Designing a minibinder for an Immunity protein 63 domain-containing protein

The starting design is a 69-residue minibinder, two helices joined by a loop, and the model cannot place it on the target with confidence. That target is an Immunity protein 63 domain-containing protein from Actinomycetes, or possibly one domain of it.

Target sequence: MMTGFVDEIEATIGRILSDRGLVLIETFDGSDSGGRKLNVAYFANSECKIQIYYWAREAETNCMIGLPDAPNEFGLLSKSKKWQFLTRFVKKPDLPLAEIAEQARLELVSFANPLEWVGDRIDRFYDVALAGMKKRYGG

Starting binder: MSPEIREFEGIVFMVIREFAYNFLFEQHGDEDGDDTDPKIYDEKYNKIEQEYKKDADEFIEKLVREAQQ

Computed backbone of the complex, before any changes:
């Protein structure tokens, strides 16, 4: 069943996902433990899972990658260590944290909405992230 | 705090959280196995998040001051 959040994902970044064979396998439309809205959509292909989420507590839209055995739960608060951000294996700039955060902020706000930003991150970092996940966490 | 500043704060904190999460796994990894007591695991990340939230608040105050000049 498609929801408002899933509909927006498909409309905004559906092609980026489908180009990588990522297919919707599960959705969560509910609340975090504090009663605030949490939406999570899980996509999978033969090599990995991607979750895309909106977390109202933090006003945060982002995504995480896991190997196929990752449990379908909100990754940032998952008891397992099987969900990582797409930037986990990206080489960090040699800059102070405040400058890194400002650069990332300016990048995010340059997009019409946060899901376009998520799509851009998948487009840019998926291959590096998947390779890193397989190397670090693959059996 | 104005809605614009609150939205700005959320974006900055989101970025710092992602960096802190990546840093935690880069430095501490999964050395002691992954399926240890989930309560201890959550407490570890909550503590780091709170430290970064404090830094984020200071950073946001700096940016607001600069924008008002």
């Amino acid at each position: 069943m498609m929801t408002g959040f899933v509909d927006e994902i498909e409309a905004t970044i559906g092609r980026i996902l489908s180009d990588r064979g990522l297919v919707l396998i599960e959705t969560f439309d509910g609340s975090d433990s504090g009663g605030r809205k949490l939406n999570v959509a899980y996509f999978a292909n033969s090599e990995c899972k991607i979750q895309i989420y909106y977390w109202a507590r933090e006003a945060e839209t982002n995504c995480m990658i896991g190997l196929p055995d990752a449990p379908n739960e909100f990754g940032l608060l998952s008891k397992s260590k099987k969900w990582q951000f797409l930037t986990r294996f990206v080489k960090k700039p040699d800059l102070p944290l405040a400058e890194i955060a400002e650069q990332a902020r300016l990048e995010l706000v340059s997009f019409a909405n946060p899901l376009e930003w998520v799509g851009d991150r998948i487009d840019r970092f998926y291959d590096v992230a998947l390779a890193g996940m397989k190397k670090r966490y693959g059996g | 705090m104005s809605p614009e500043i609150r939205e700005f704060e959320g974006i900055v904190f989101m970025v710092i959280r992602e960096f802190a999460y990546n840093f935690l796994f880069e430095q501490h990894g999964d050395e002691d196995g992954d399926d240890t007591d989930p309560k201890i695991y959550d407490e570890k990340y909550n503590k780091i998040e709170q430290e970064y939230k404090k830094d984020a608040d200071e950073f946001i105050e700096k940016l607001v001051r600069e924008a008002q000049q």

All structures and binding effects here are computed, not measured. Mutations are always in the binder, and each trial is made on, and compared with, the current lead, the best design so far.

1. True or false: the F25W/Y41V variant and the starting design bind about equally? Result: false; predicted binding is far better, and the variant becomes the current lead. A defined pose appears, with W25 in helix 1 lying against target K79, S80, K81 and Q84, and V41 in helix 2 also meeting that K79. The broad indole plausibly suits this target loop, but neither mutation can be credited alone.

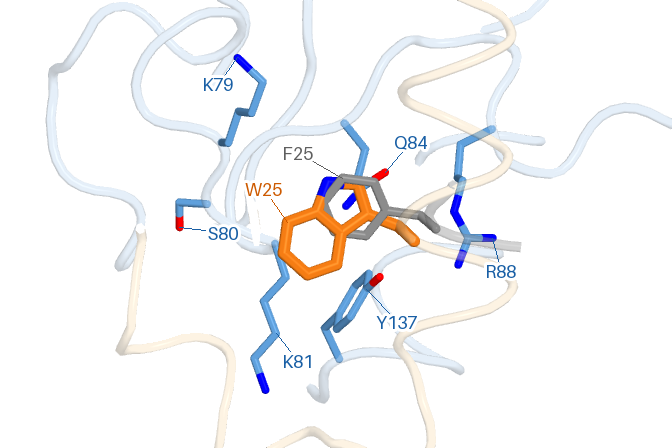
F25W near target K79, S80, K81 and Q84, with the old side chain gray, the new one orange and target residues blue. Dashes in these pictures mark polar contacts in a single prediction; the text follows the consensus of the predictions, so the two can differ.

2. Does D42P retain, exceed or fall short of the current lead's binding? Result: it is predicted to fall short. Helix 2 loses its salt bridge to target K79, and new backbone hydrogen bonds from binder P38 and I40 do not compensate. Proline may also distort the local backbone, since binder Y21 and W25 each shed a contact.

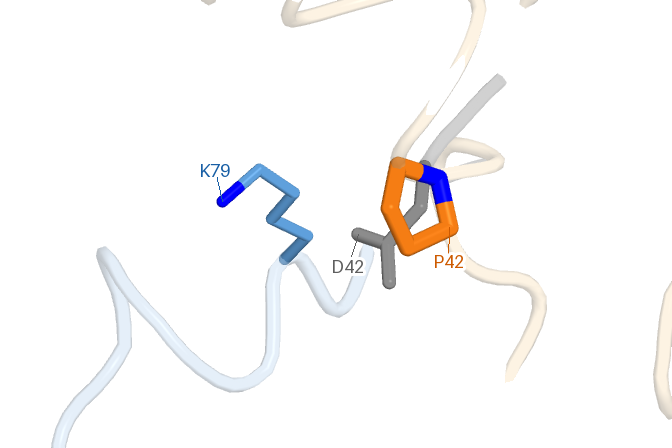
D42P beside target K79.

3. Is E18Y/D35Y likely to make the binder stickier? Result: no, it is predicted to be far less sticky. In the current lead, E18 in helix 1 hydrogen-bonds to target N62 and T87 and pairs with target R121, while loop residue D35 only grazes target K81. The variant has no reliable pose. Losing the glutamate's network is the likelier cause, though the two mutations are not separated.

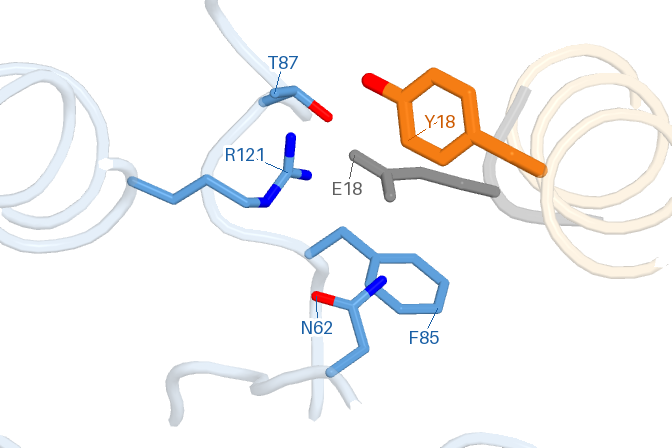
E18Y laid onto the earlier design's pose, with target N62, F85, T87 and R121.

4. Is E26Y tolerated without loss of affinity? Result: no, predicted affinity drops sharply. E26 in helix 1 only brushes target R88, yet with tyrosine the binder's placement becomes uncertain. So light a contact does not explain the loss, although negative charge may be useful near this basic surface.

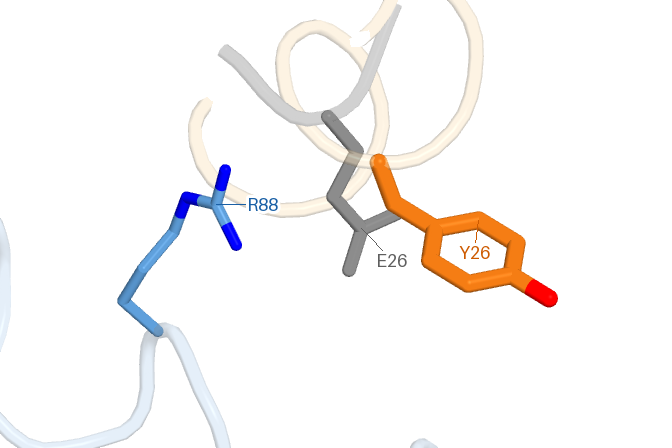
E26Y beside target R88.

5. Should we expect E18F/E26D to boost binding? Result: no, expect a steep decline. Phenylalanine cannot supply E18's hydrogen bonds or its salt bridge to target R121, and aspartate shortens the acid near target R88. No dependable pose remains, which fits a need for glutamate at binder position 18, 26 or both.

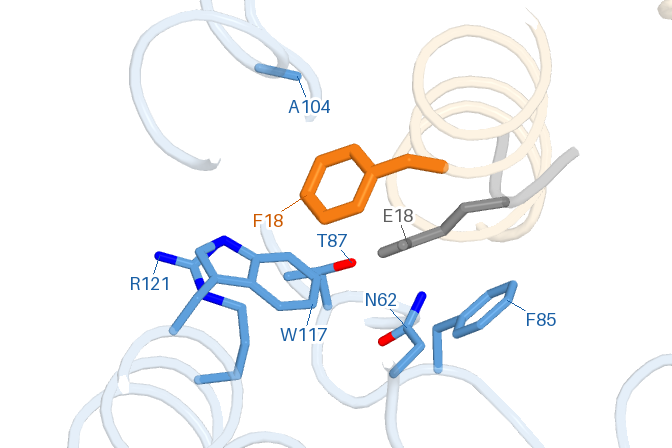
E18F among target N62, F85, T87, W117 and R121.

6. True or false: the F8Y/W25F variant and the current lead bind about equally? Result: false; modelled binding is worse. Y8 in helix 1 adds a hydrogen bond to target E102, and F25 touches the same target residues as W25. The contacts leave the decline unexplained; the smaller ring may cover the loop less well, or the tyrosine may carry a cost.

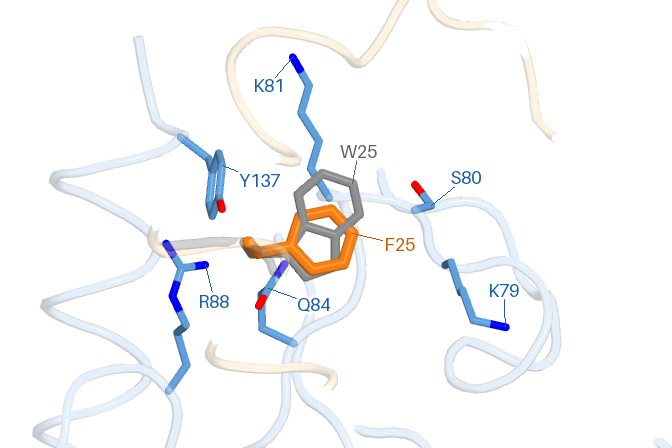
W25F near target K79, S80, K81, Q84 and R88.

7. Does V12L match, exceed or fall short of the current lead? Result: it exceeds it in predicted binding and is carried forward. Valine at this helix 1 position touches target A101, whereas leucine also reaches target L97. Binder F8, I11 and I16 gain packing along the same target helix, suggesting that the longer side chain completes a hydrophobic patch.

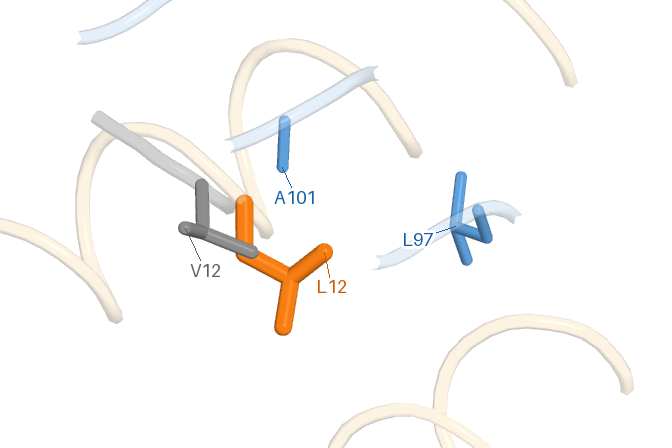
V12L beside target L97 and A101.

8. Is D32I likely to make the binder stickier? Result: yes, it is predicted to be stickier, and it joins the current lead. The loop aspartate has no lasting target contact, while I32 forms a backbone hydrogen bond with target K81. An isoleucine side chain cannot make that bond, so the benefit may come from a change in loop shape.

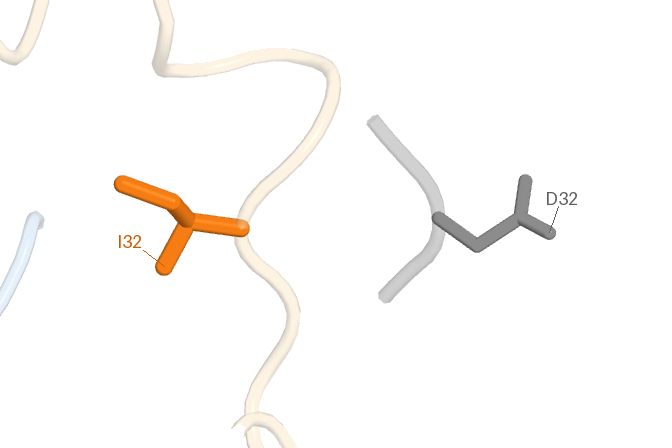
D32I, with the old binder laid onto the new pose and no target residue close enough to draw.

9. Is M14R/N22M tolerated without loss of affinity? Result: no, computed affinity falls. In helix 1, R14 gives up methionine's packing against target W117, and M22 cannot keep asparagine's hydrogen bond to target T87. Between them, binder E18 loses its links to target T87 and R121, so either mutation may be disturbing that polar network.

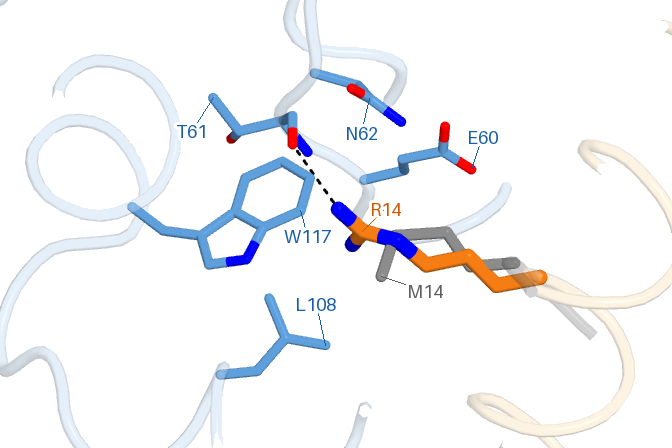
M14R among target E60, T61, N62, L108 and W117.

10. Should we expect a boost from R17N? Result: no, expect weaker binding. R17 in helix 1 rests against target E58 and forms salt bridges with both it and target E60. The short, neutral asparagine hardly reaches the surface, so lost packing, lost charge or both could be responsible.

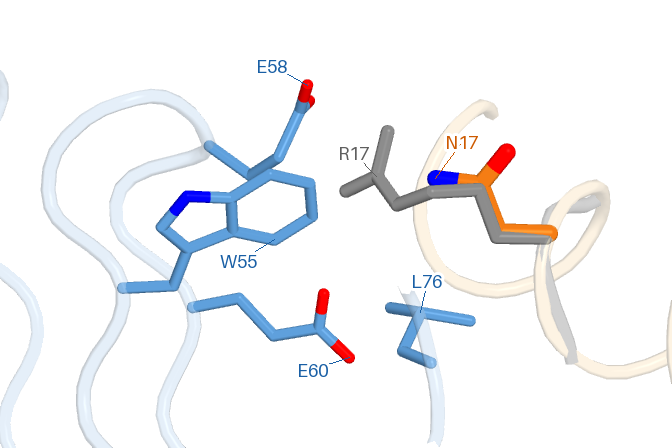
R17N near target W55, E58, E60 and L76.

11. True or false: N22L/Y52D leaves binding about the same? Result: false; predicted binding is far worse. Leucine removes N22's hydrogen bond to target T87. In helix 2, aspartate replaces a tyrosine that bonds to target K92 and covers target L97. The model finds no convincing pose, perhaps because a greasy group now faces a polar site and a charge faces a greasy one.

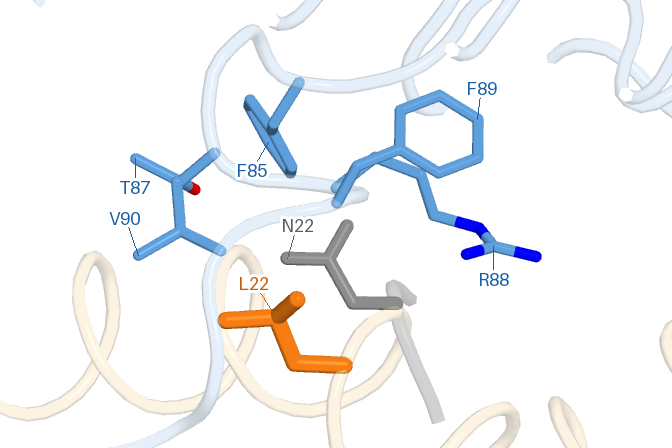
N22L near target F85, T87 and R88.

12. Does F23D/F59I retain, exceed or fall short of the current lead's binding? Result: it is predicted to exceed it, and both mutations are kept. F23 in helix 1 has no consistent partner, but D23 forms a salt bridge with target K92. In helix 2, I59 keeps phenylalanine's contact with target A98 and adds target L97, which binder F19 and Y52 release. Either mutation could supply the gain.

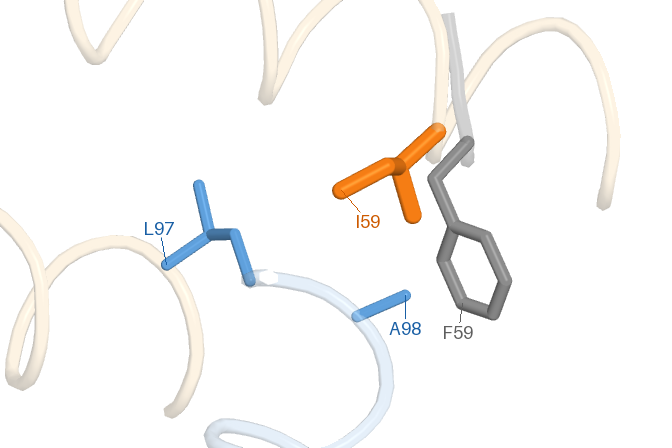
F59I beside target L97 and A98.

13. Is N22D likely to make the binder stickier? Result: no, predicted binding is about unchanged, and the current lead stays. Aspartate still lies against target R88 and trades the hydrogen bond to target T87 for a salt bridge to target K92. That gain may offset other losses, including the bridge from binder D30 to target R136.

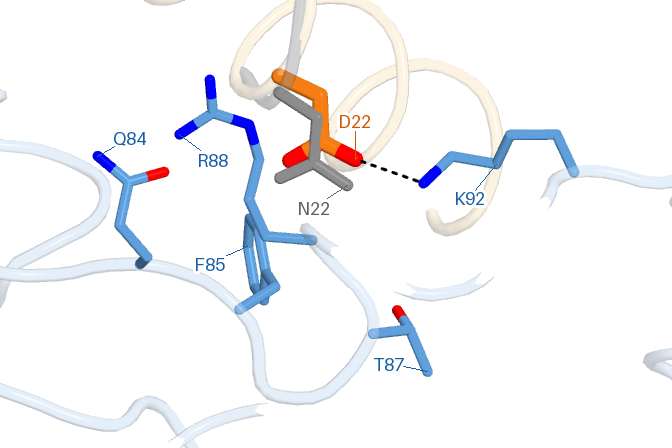
N22D near target T87, R88 and K92.

14. Is I11V/R17F tolerated without loss of affinity? Result: yes, modelled affinity holds about level, though the pair is not kept. The shorter V11 in helix 1 no longer reaches target L108. F17 loses arginine's salt bridges but still packs against target E58. Set beside R17N, this suggests that reach and packing at position 17 may matter more than charge.

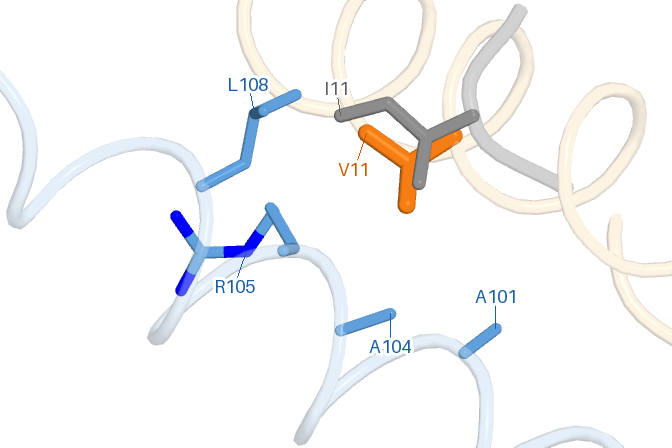
I11V among target A101, A104, R105 and L108.

15. Should we expect Y21K/D42A to boost binding? Result: no, expect little change, so the current lead stands. Like tyrosine, K21 in helix 1 lies against target M64, L76 and F85 and hydrogen-bonds to the target backbone. A42 replaces the salt bridge to target K79 with simple packing. That bridge thus looks dispensable here, hinting that the earlier D42P penalty owes something to proline itself.

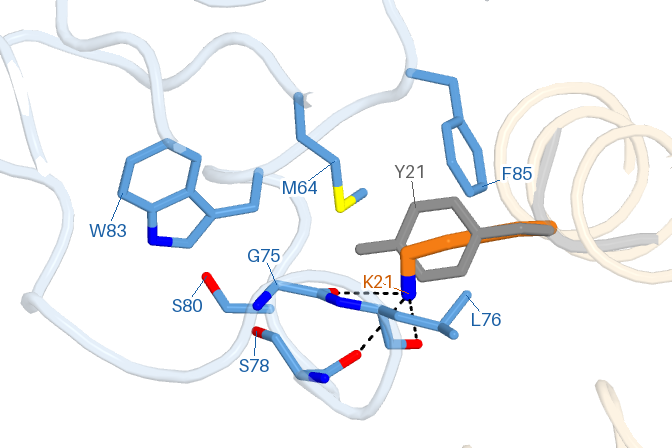
Y21K among target M64, G75, L76, S78 and F85.

16. True or false: the V15I/F19L variant and the current lead bind about equally? Result: true, as predicted, and neither mutation is adopted. In helix 1, I15 firms up valine's glancing contact with target A104, while L19 keeps target K92 but loses target I100. The effects may cancel, or both may be small.

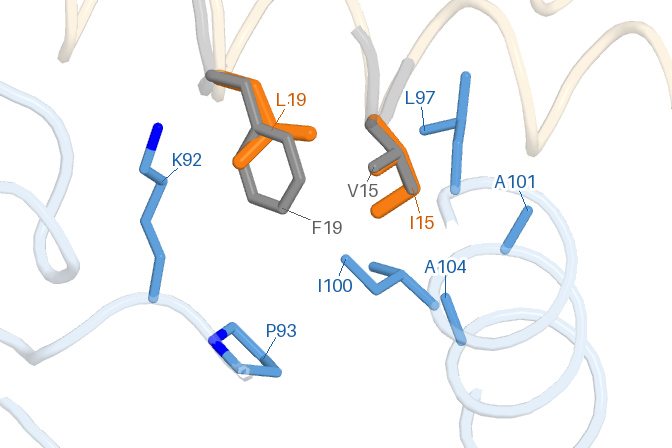
V15I and F19L near target K92, L97, I100 and A104.

17. Does P3E/Y21F retain, exceed or fall short of the current lead's binding? Result: it retains the predicted binding, without replacing the current lead. Position 3, early in helix 1, makes no steady contact either way. F21 preserves tyrosine's packing but loses its hydrogen bonds to the backbone of target G75, S80 and W83, suggesting that packing does most of the work here.

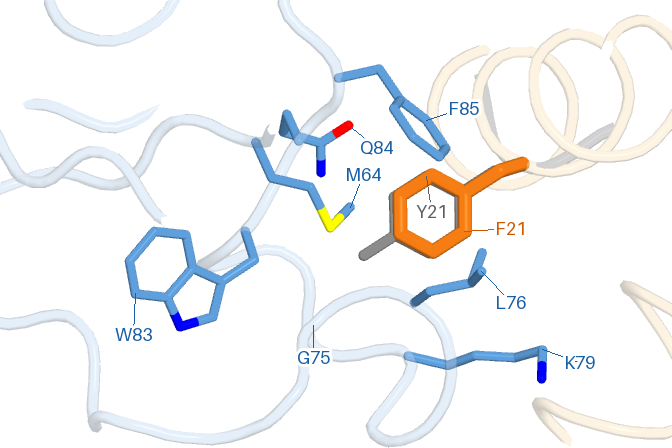
Y21F among target M64, G75, L76, W83 and F85.

The best design overall comes from trial 12 and carries V12L/F23D/F25W/D32I/Y41V/F59I. It has a confidently modelled interface and is predicted to bind far better than the start.

Final binder: MSPEIREFEGILFMVIREFAYNDLWEQHGDEIGDDTDPKIVDEKYNKIEQEYKKDADEIIEKLVREAQQ

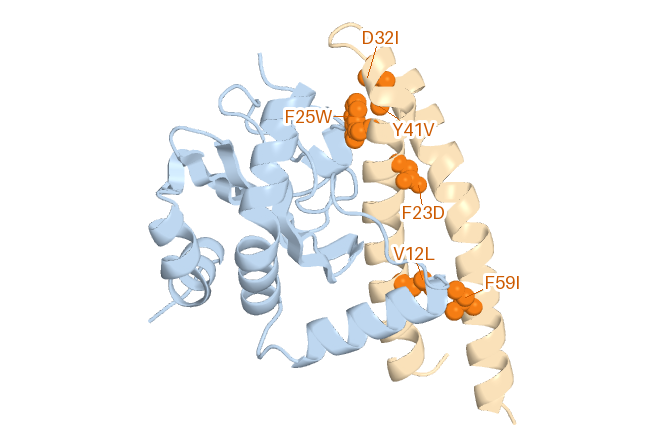
The whole final complex, target pale blue and binder pale orange, with side chains that differ from the start as orange spheres.

What does this target want? The predictions favor an interface carried mainly by binder helix 1. Its early turns offer hydrophobic F8, I11, L12 and I16 to the target helix spanning L97 to L108, supported by binder I59, with leucine preferred over valine at 12. In the middle, they favor a long side chain at binder position 17, glutamate at 18 facing target N62, T87 and R121, a ring or long chain at 21, and asparagine or aspartate at 22.

Farther along, the favored design sets acidic D23, E26 and D30 against the target's basic K92, R88 and R136, while binder W25, I32 and V41 engage the target loop around K79 to K81. The predictions argue against proline at 42, tyrosine at 26 and asparagine at 17. Less firmly, because the evidence comes from paired mutations, they also discourage aromatics at 18 and hydrophobic side chains at 22.